Designing a minibinder for an FCP1 homology domain-containing protein

Target, an FCP1 homology domain-containing protein: MKILIFTEGTIIIHQSALGCDREDVDKQVKNEDPSVHDFKNYIPVNNAPDKIKAWHDQGVQIIYLTSRKKQNEVRQIENVLKKHGFPSGKLLKREGKEKYKDVAEKIMPDIIIEDDCESIGGINEVTFTHISPKKRVKIKSIPIQEFDGIDHLPNSISKLKQYSTTG

Starting binder: SMTMKEKYAIAVEKVLAEAAEKKLMSPEKLEEVRQAFAKLSAKVDPDDRGAYGLFFFRLRKLKAILEAEQAAKQ

A model of the two together, with the target as the first chain:
């Protein structure tokens, strides 16, 4: 069983996303906020490492997908995952002209876990909706609310396979 | 279809136009914010969902703060 799970916005965030007031926003604007490339200050969303470890300990192959394309930045995301105790797994990026759906279609995971992209465009930016119809029927999509993390998902892989499938 | 960068630029201008209409920012501050946001988006891939998720989140927070400040003036 393979789970493809997105990193930035899903299981890790820059700590500056943990709420700000007007003064904090103004400071970030004036100081050319480095948060996108400030990898040392990326942290897990809630208890994401423990949740994924529970799946990994049940024999699930965990595959991560970063939004970064540059290899030095991908290595930094890998360092964030290691630092915070995320279980071992391949860290993928888009190659060349690939879109996120191309990575997913090459992997064909049993489950894809990603944030719902509500702030960017919602369903139209969710990777699952761009996967070809023939392939999409073989993949379970579990979107999460942007920045809310995965703690609400079942620890049990049998319950995870059943999550949001009554329909 | 528009890139995430293009969608973000439109969203920024909408927030800034509203702030200008409601006199919540000076023209000088509006331009400062516009340039800062353009500078951030120039440093990332136009469809970097992790980066644009964070940028949109901050823009939504700014909008909420401005709305609260306007309401508190009444």
């Amino acid at each position: 069983m393979k789970i493809l799970i997105f990193t930035e916005g899903t299981i890790i965030i820059h700590q500056s996303a943990l709420g700000c007031d007007r003064e904090d926003v103004d400071k970030q604007v004036k100081n050319e906020d480095p948060s996108v490339h400030d990898f040392k200050n990326y942290i897990p969303v809630n208890n994401a490492p423990d949740k994924i470890k529970a799946w990994h300990d049940q024999g699930v192959q965990i595959i991560y997908l970063t939004s970064r394309k540059k290899q030095n930045e991908v290595r930094q995301i890998e360092n964030v995952l290691k630092k915070h105790g995320f279980p071992s797994g391949k860290l993928l990026k888009r190659e060349g002209k690939e879109k996120y759906k191309d990575v997913a279609e090459k992997i064909m995971p049993d489950i894809i876990i990603e944030d719902d992209c509500e702030s960017i465009g919602g369903i139209n930016e969710v990777t699952f909706t761009h996967i070809s119809p023939k392939k999409r029927v073989k993949i379970k999509s579990i979107p999460i609310q942007e920045f809310d993390g995965i703690d609400h998902l079942p620890n049990s892989i049998s319950k995870l396979k059943q999550y949001s499938t009554t329909g | 279809s528009m890139t995430m960068k293009e969608k973000y630029a439109i969203a920024v201008e909408k927030v800034l136009a509203e702030a200008a209409e409601k006199k919540l920012m000076s023209p000088e501050k509006l331009e400062e914010v516009r340039q800062a946001f353009a500078k951030l988006s120039a440093k990332v891939d136009p469809d970097d969902r992790g980066a644009y998720g964070l940028f949109f989140f901050r823009l939504r927070k700014l909008k909420a703060i401005l709305e609260a400040e306007q309401a508190a003036k009444q």

All structures here, and all verdicts on whether a mutation strengthens, weakens or preserves binding, are computed rather than measured.

Trial 1. How does D45E/L62A affect the starting design?

Prediction: It ranks far lower. In the binder's loop, Glu45 still touches target Lys69 but loses the salt bridge that Asp45 makes with target Arg94, so side-chain length may matter as well as charge. On helix 3, the smaller Ala62 still meets target Val25. Either mutation could be responsible, and the start remains the working design.

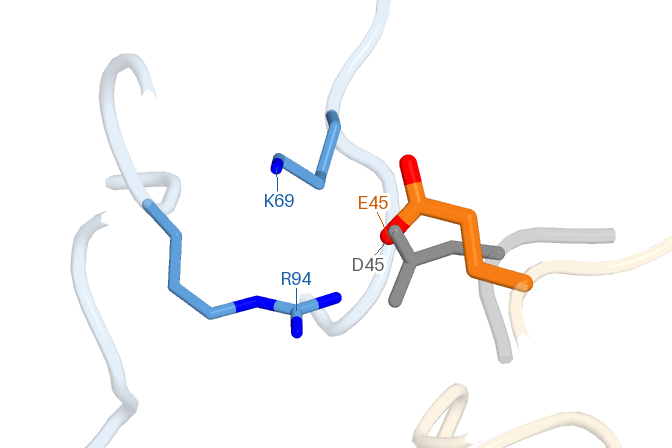
D45E beside target Lys69 and Arg94, with the old side chain gray, the new one orange and target residues blue. Each close-up shows one of several predicted models, with close polar atoms joined by dashes; only those that persist from model to model count as bonds in the text.

Trial 2. What follows from Y52M/L54P, both on binder helix 3?

Prediction: The modelled interaction gets weaker. Position 52 trades a faint contact with target Ile120 for one with Val36, while binder Pro54 presses against target His14 and Ser35, which leucine only grazes. The binder shifts, and its Asp45 leaves target Lys69 and Arg94. Proline lacks a backbone hydrogen-bond donor and may distort the helix.

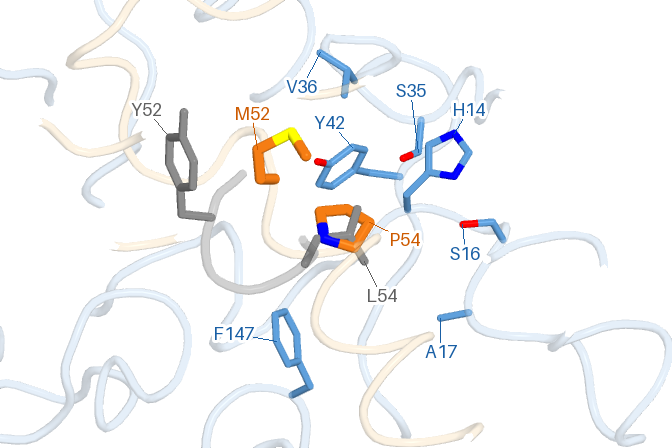
Y52M/L54P with target residues including His14, Ser35 and Val36.

Trial 3. Where does L40Y/D48W rank?

Prediction: Far lower, and the binder cannot be placed reliably. In the working design, Leu40 on helix 2 rests against target Asp33, while loop residue Asp48 hydrogen-bonds to target Ser67 and pairs with target Arg68. Bulky, uncharged tryptophan probably suits that polar site poorly, though the tyrosine may contribute.

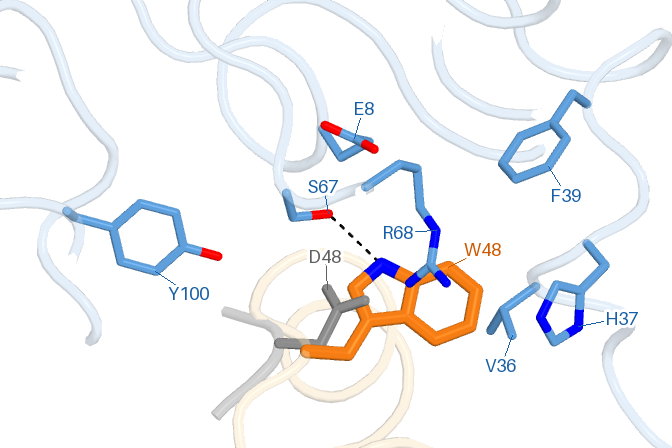
D48W among target residues including Ser67, Arg68 and Tyr100.

Trial 4. What does E32Y/E69D do?

Prediction: The modelled interaction becomes much weaker. Tyr32 on binder helix 2 leans on target Lys30, which glutamate only brushes, and Asp69 on helix 3 keeps the salt bridge to target Arg22. The binder moves, however, and its Asp45 loses target Lys69 and Arg94. That displacement may explain more than the local contacts do.

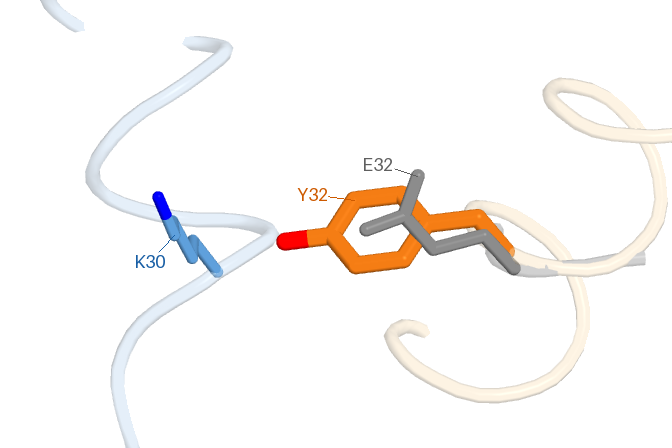
E32Y beside target Lys30, with the old binder overlaid on the new pose.

Trial 5. How does K43R/R49W compare with the working design?

Prediction: It ranks far lower. Position 43 on helix 2 hardly engages the target either way. Binder Arg49, on helix 3, forms salt bridges with target Glu114 and Asp115, hydrogen-bonds to target Thr127 and lies against target Phe6 and Tyr100. Tryptophan still contacts Tyr100 and Thr127 but cannot pair with the acids, a likely reason for the drop.

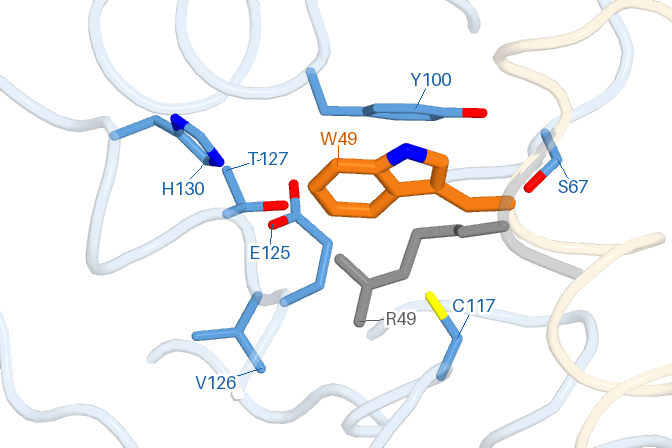
R49W with target residues including Tyr100, Cys117, Glu125 and Thr127.

Trial 6. What is the effect of D45L/Y52F?

Prediction: The design ranks much lower, with no dependable binding pose. Leucine in the binder's loop cannot reproduce the aspartate's salt bridge to target Arg94. Binder Tyr52 only skims target Ile120, which makes the lost charge the likelier cause, although the mutations are not tested separately.

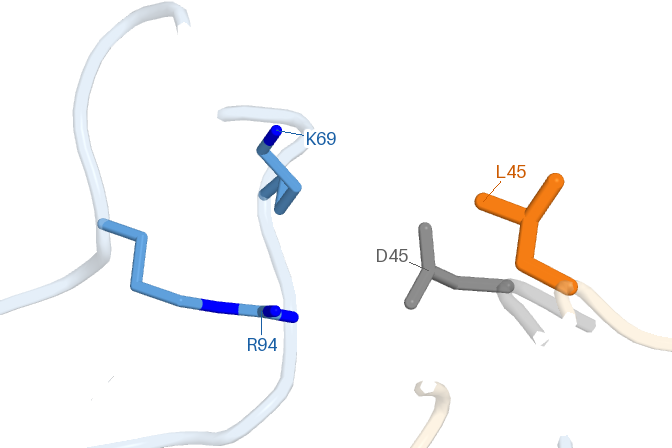
D45L with target Lys69 and Arg94.

Trial 7. How does the binder fare with R60Q/E69Q on helix 3?

Prediction: Its rank is essentially unchanged. Neither glutamine holds a lasting target contact, so binder position 60 gives up a marginal touch on target Ser119 and position 69 its salt bridge to target Arg22. That bridge appears dispensable. The mutations are not carried forward.

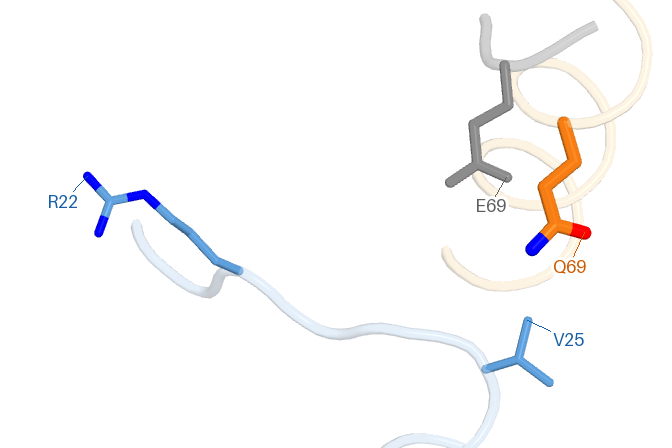
E69Q near target Arg22 and Val25.

Trial 8. What happens with L40V/R49F?

Prediction: The modelled interaction weakens sharply. The shorter binder Val40 loses leucine's contact with target Asp33. Binder Phe49 keeps target Phe6 and Tyr100 as neighbours but lacks arginine's salt bridges to target Glu114 and Asp115. Aromatic packing seems a poor substitute for positive charge here.

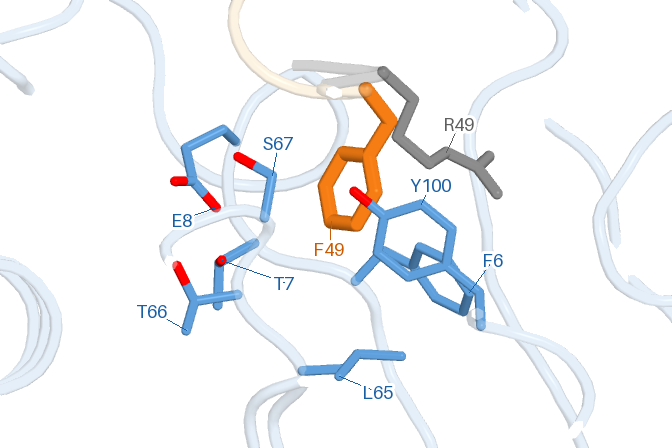
R49F among target residues including Phe6, Glu8, Ser67 and Tyr100.

Trial 9. Where does F37E/L54K leave the design?

Prediction: Far lower in rank. On binder helix 2, Phe37 covers target Val29, a hydrophobic contact that glutamate abandons. Binder Lys54 adds hydrogen bonds to target Tyr42 and the Ser35 backbone, but binder Asp45 loses its salt bridge. The new bonds apparently fail to offset the losses.

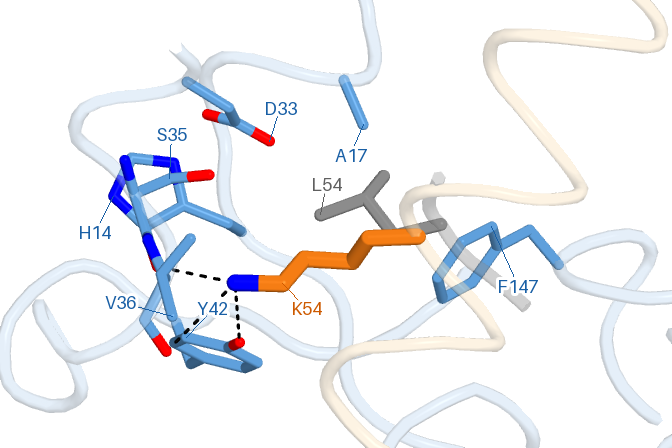
L54K with target residues including Ser35, Tyr42 and Phe147.

Trial 10. What comes of F37W/R49H?

Prediction: A much weaker modelled interaction. Although aromatic, binder Trp37 does not retain the contact with target Val29. Binder His49, shorter than arginine and mostly neutral, touches only target Cys117, and the binder changes position. Losing the arginine's network is a plausible cause, perhaps compounded by the mutation at 37.

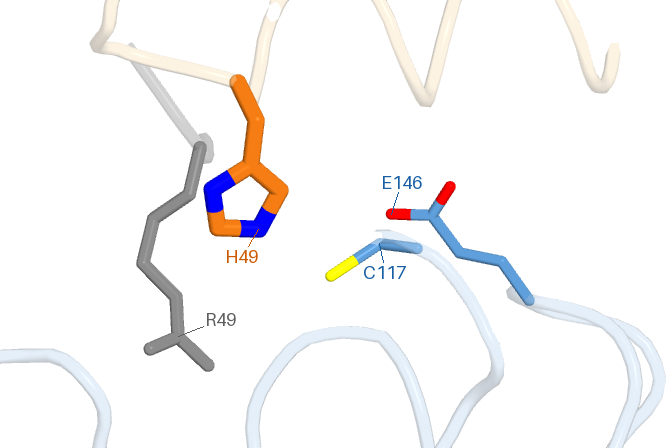
R49H with target Cys117 and Glu146, the old binder superimposed on the new pose.

Trial 11. How does K39L/L54Q perform?

Prediction: It ranks far below the working design. Leu39 on helix 2 drops lysine's contact with the acidic target Glu32, while binder Gln54 gains hydrogen bonds to target Ser35 and Tyr42. As with lysine at 54, extra bonds accompany a poorer result, suggesting that this partly hydrophobic site prefers leucine.

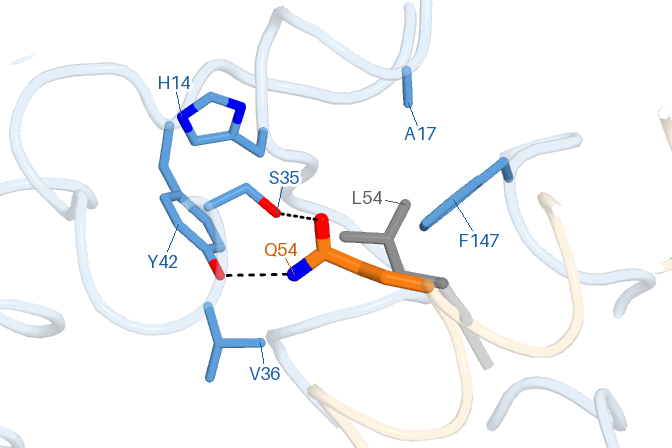
L54Q with target residues including His14, Ser35 and Tyr42.

Trial 12. What does D45N/F57Q change?

Prediction: The modelled interaction gets far weaker. Neutral Asn45 in the binder's loop holds neither target Lys69 nor Arg94. On helix 3, Gln57 keeps phenylalanine's contacts with target Ala17 and Phe147 and adds target Ile13 and Glu146. The lost charge, a polar amide against nonpolar neighbours, or both could explain the fall.

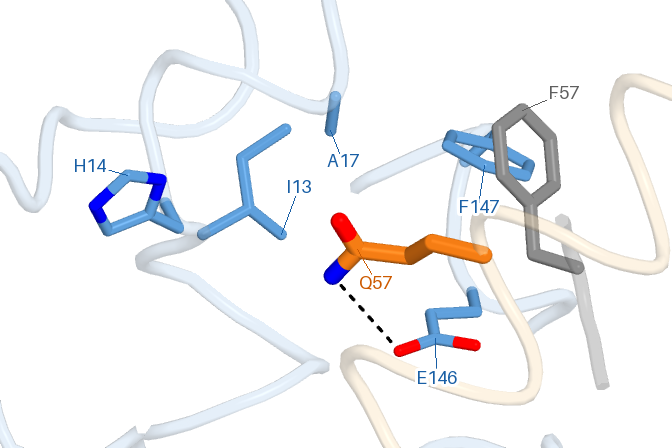
F57Q with target Ile13, His14, Ala17, Glu146 and Phe147.

Trial 13. How does E32Q/I65N turn out?

Prediction: It ranks much lower and yields no trustworthy pose. In the working design, Glu32 lies at the fringe of target Val29 and Lys30, and Ile65 on helix 3 rests on target Arg22. Asparagine is less hydrophobic and less suited to a helix, but removing the charge at 32 could also matter.

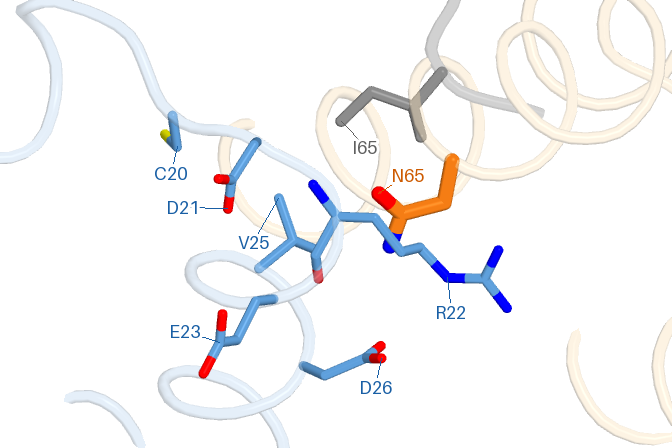
I65N near target Arg22, Val25 and Asp26, with the variant overlaid on the earlier design's pose.

Trial 14. What results from E32D/D47N?

Prediction: The rank falls steeply, and the binder's placement becomes uncertain. Loop residue Asp47 has a backbone hydrogen bond to target Tyr100, which asparagine could in principle keep, and binder Glu32 is peripheral. These contacts do not explain so large a loss.

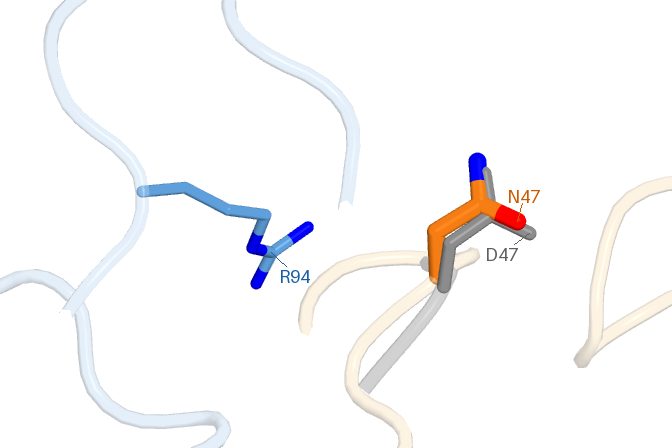
D47N beside target Arg94.

Trial 15. Where does L40F/R58K rank?

Prediction: Higher, and it becomes the working design. Binder Phe40 contacts target Val36 where leucine meets target Asp33, plausibly a better match for a nonpolar side chain. On helix 3, Lys58 keeps arginine's hydrogen bonds to target Ser16 and Ser35 and settles against target Ala17 and Gln28, though without the salt bridge to Asp33. Binder Lys61 also gains a hydrogen bond to the Ala17 backbone. Neither mutation can be credited alone.

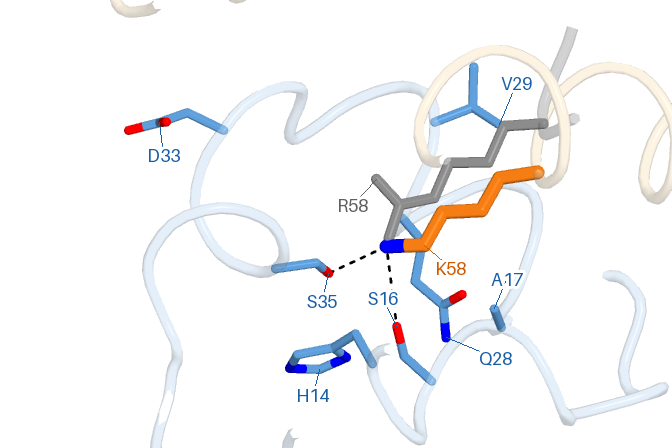
R58K with target residues including Ser16, Ala17, Gln28, Asp33 and Ser35.

Trial 16. What does E32D/L54P do to this working design?

Prediction: It ranks far lower, with no reliable arrangement of the complex. Before mutation, binder Glu32 lies against target Lys30, and binder Leu54 lightly contacts a patch including target Val36, Tyr42 and Phe147. Proline may again disturb helix 3, but both mutations have appeared in lower-ranking pairs, so the cause stays open.

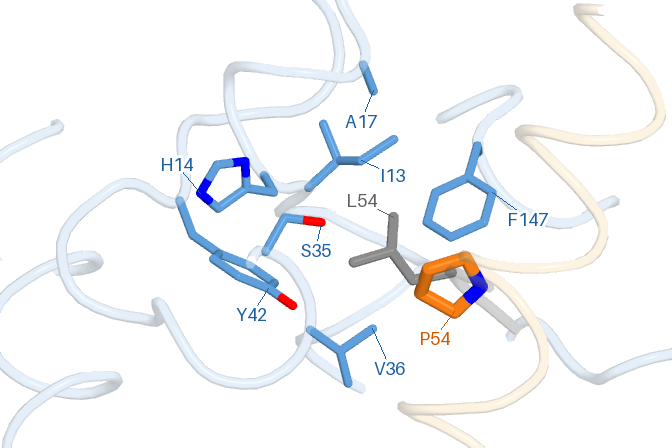
L54P with target residues including Val36, Tyr42 and Phe147.

Trial 17. What follows from K29E/A36G on binder helix 2?

Prediction: The modelled interaction gets stronger, and both mutations are kept. Binder Lys29 pairs with target Asp26 but sits near the like-charged target Lys30; glutamate reverses this, pairing with Lys30 while lying near Asp26. Binder Gly36 only grazes Lys30, where alanine makes fuller contact. Meanwhile binder Val33, Val44 and Phe55 gain contacts with target Lys30, Val36 and Val29, respectively. Since a repulsion remains, this repacking may matter as much as the charge reversal.

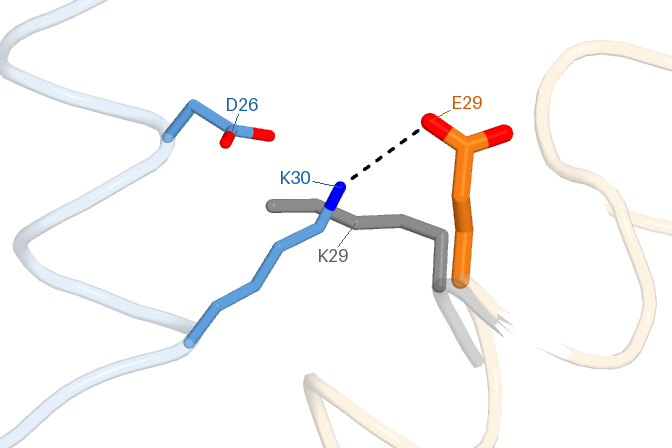
K29E with target Asp26 and Lys30.

Trial 18. How does G53A/Q70R on helix 3 compare?

Prediction: The modelled interaction holds about level. Binder Ala53 rests against target Phe147, which glycine scarcely reaches, while position 70 has no persistent target contact in either form. The added methyl group seems tolerated, and the working design stays as it is.

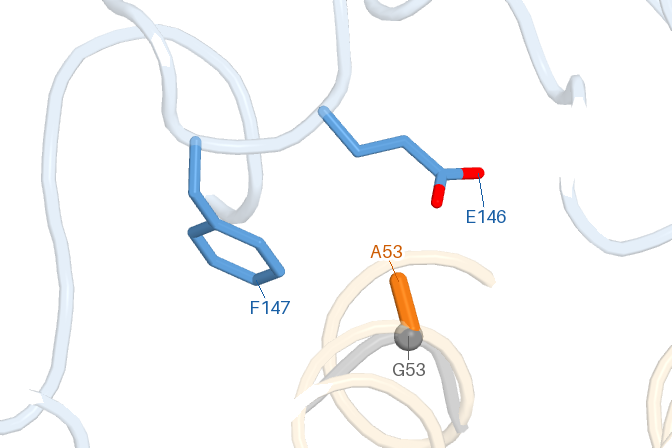
G53A beside target Glu146 and Phe147.

The best design overall comes from trial 17, carries K29E/A36G/L40F/R58K and ranks higher than the start, with a confidently predicted interface.

Final binder: SMTMKEKYAIAVEKVLAEAAEKKLMSPEELEEVRQGFAKFSAKVDPDDRGAYGLFFFKLRKLKAILEAEQAAKQ

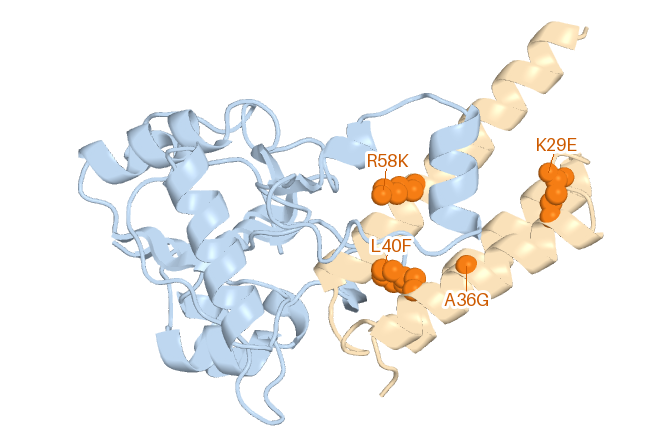
The final complex, with the target pale blue, the binder pale orange and side chains that differ from the start shown as orange spheres.

The predictions favor a binder anchored by charged residues in its loop and early in helix 3: Arg49 for target Glu114 and Asp115, Asp48 for target Ser67 and Arg68, and Asp45 for target Arg94. Around these they favor nonpolar packing, with binder Phe40 on target Val36, binder Leu54 and Phe57 on target Phe147, and binder Phe55 and Leu62 on target Val29. The preferred design also has Lys58 hydrogen-bonding to target Ser16, Gln28 and Ser35, with the salt bridge to target Asp33 restored, and Glu29 and Glu32 facing target Lys30, alongside a small residue at binder position 36.

Because the mutations come in pairs, preferences at single positions remain inferences. On that footing, the predictions argue against aromatic replacements for binder Arg49, changes to the loop aspartates, proline or polar residues at 54, and giving up binder Phe37 or Ile65.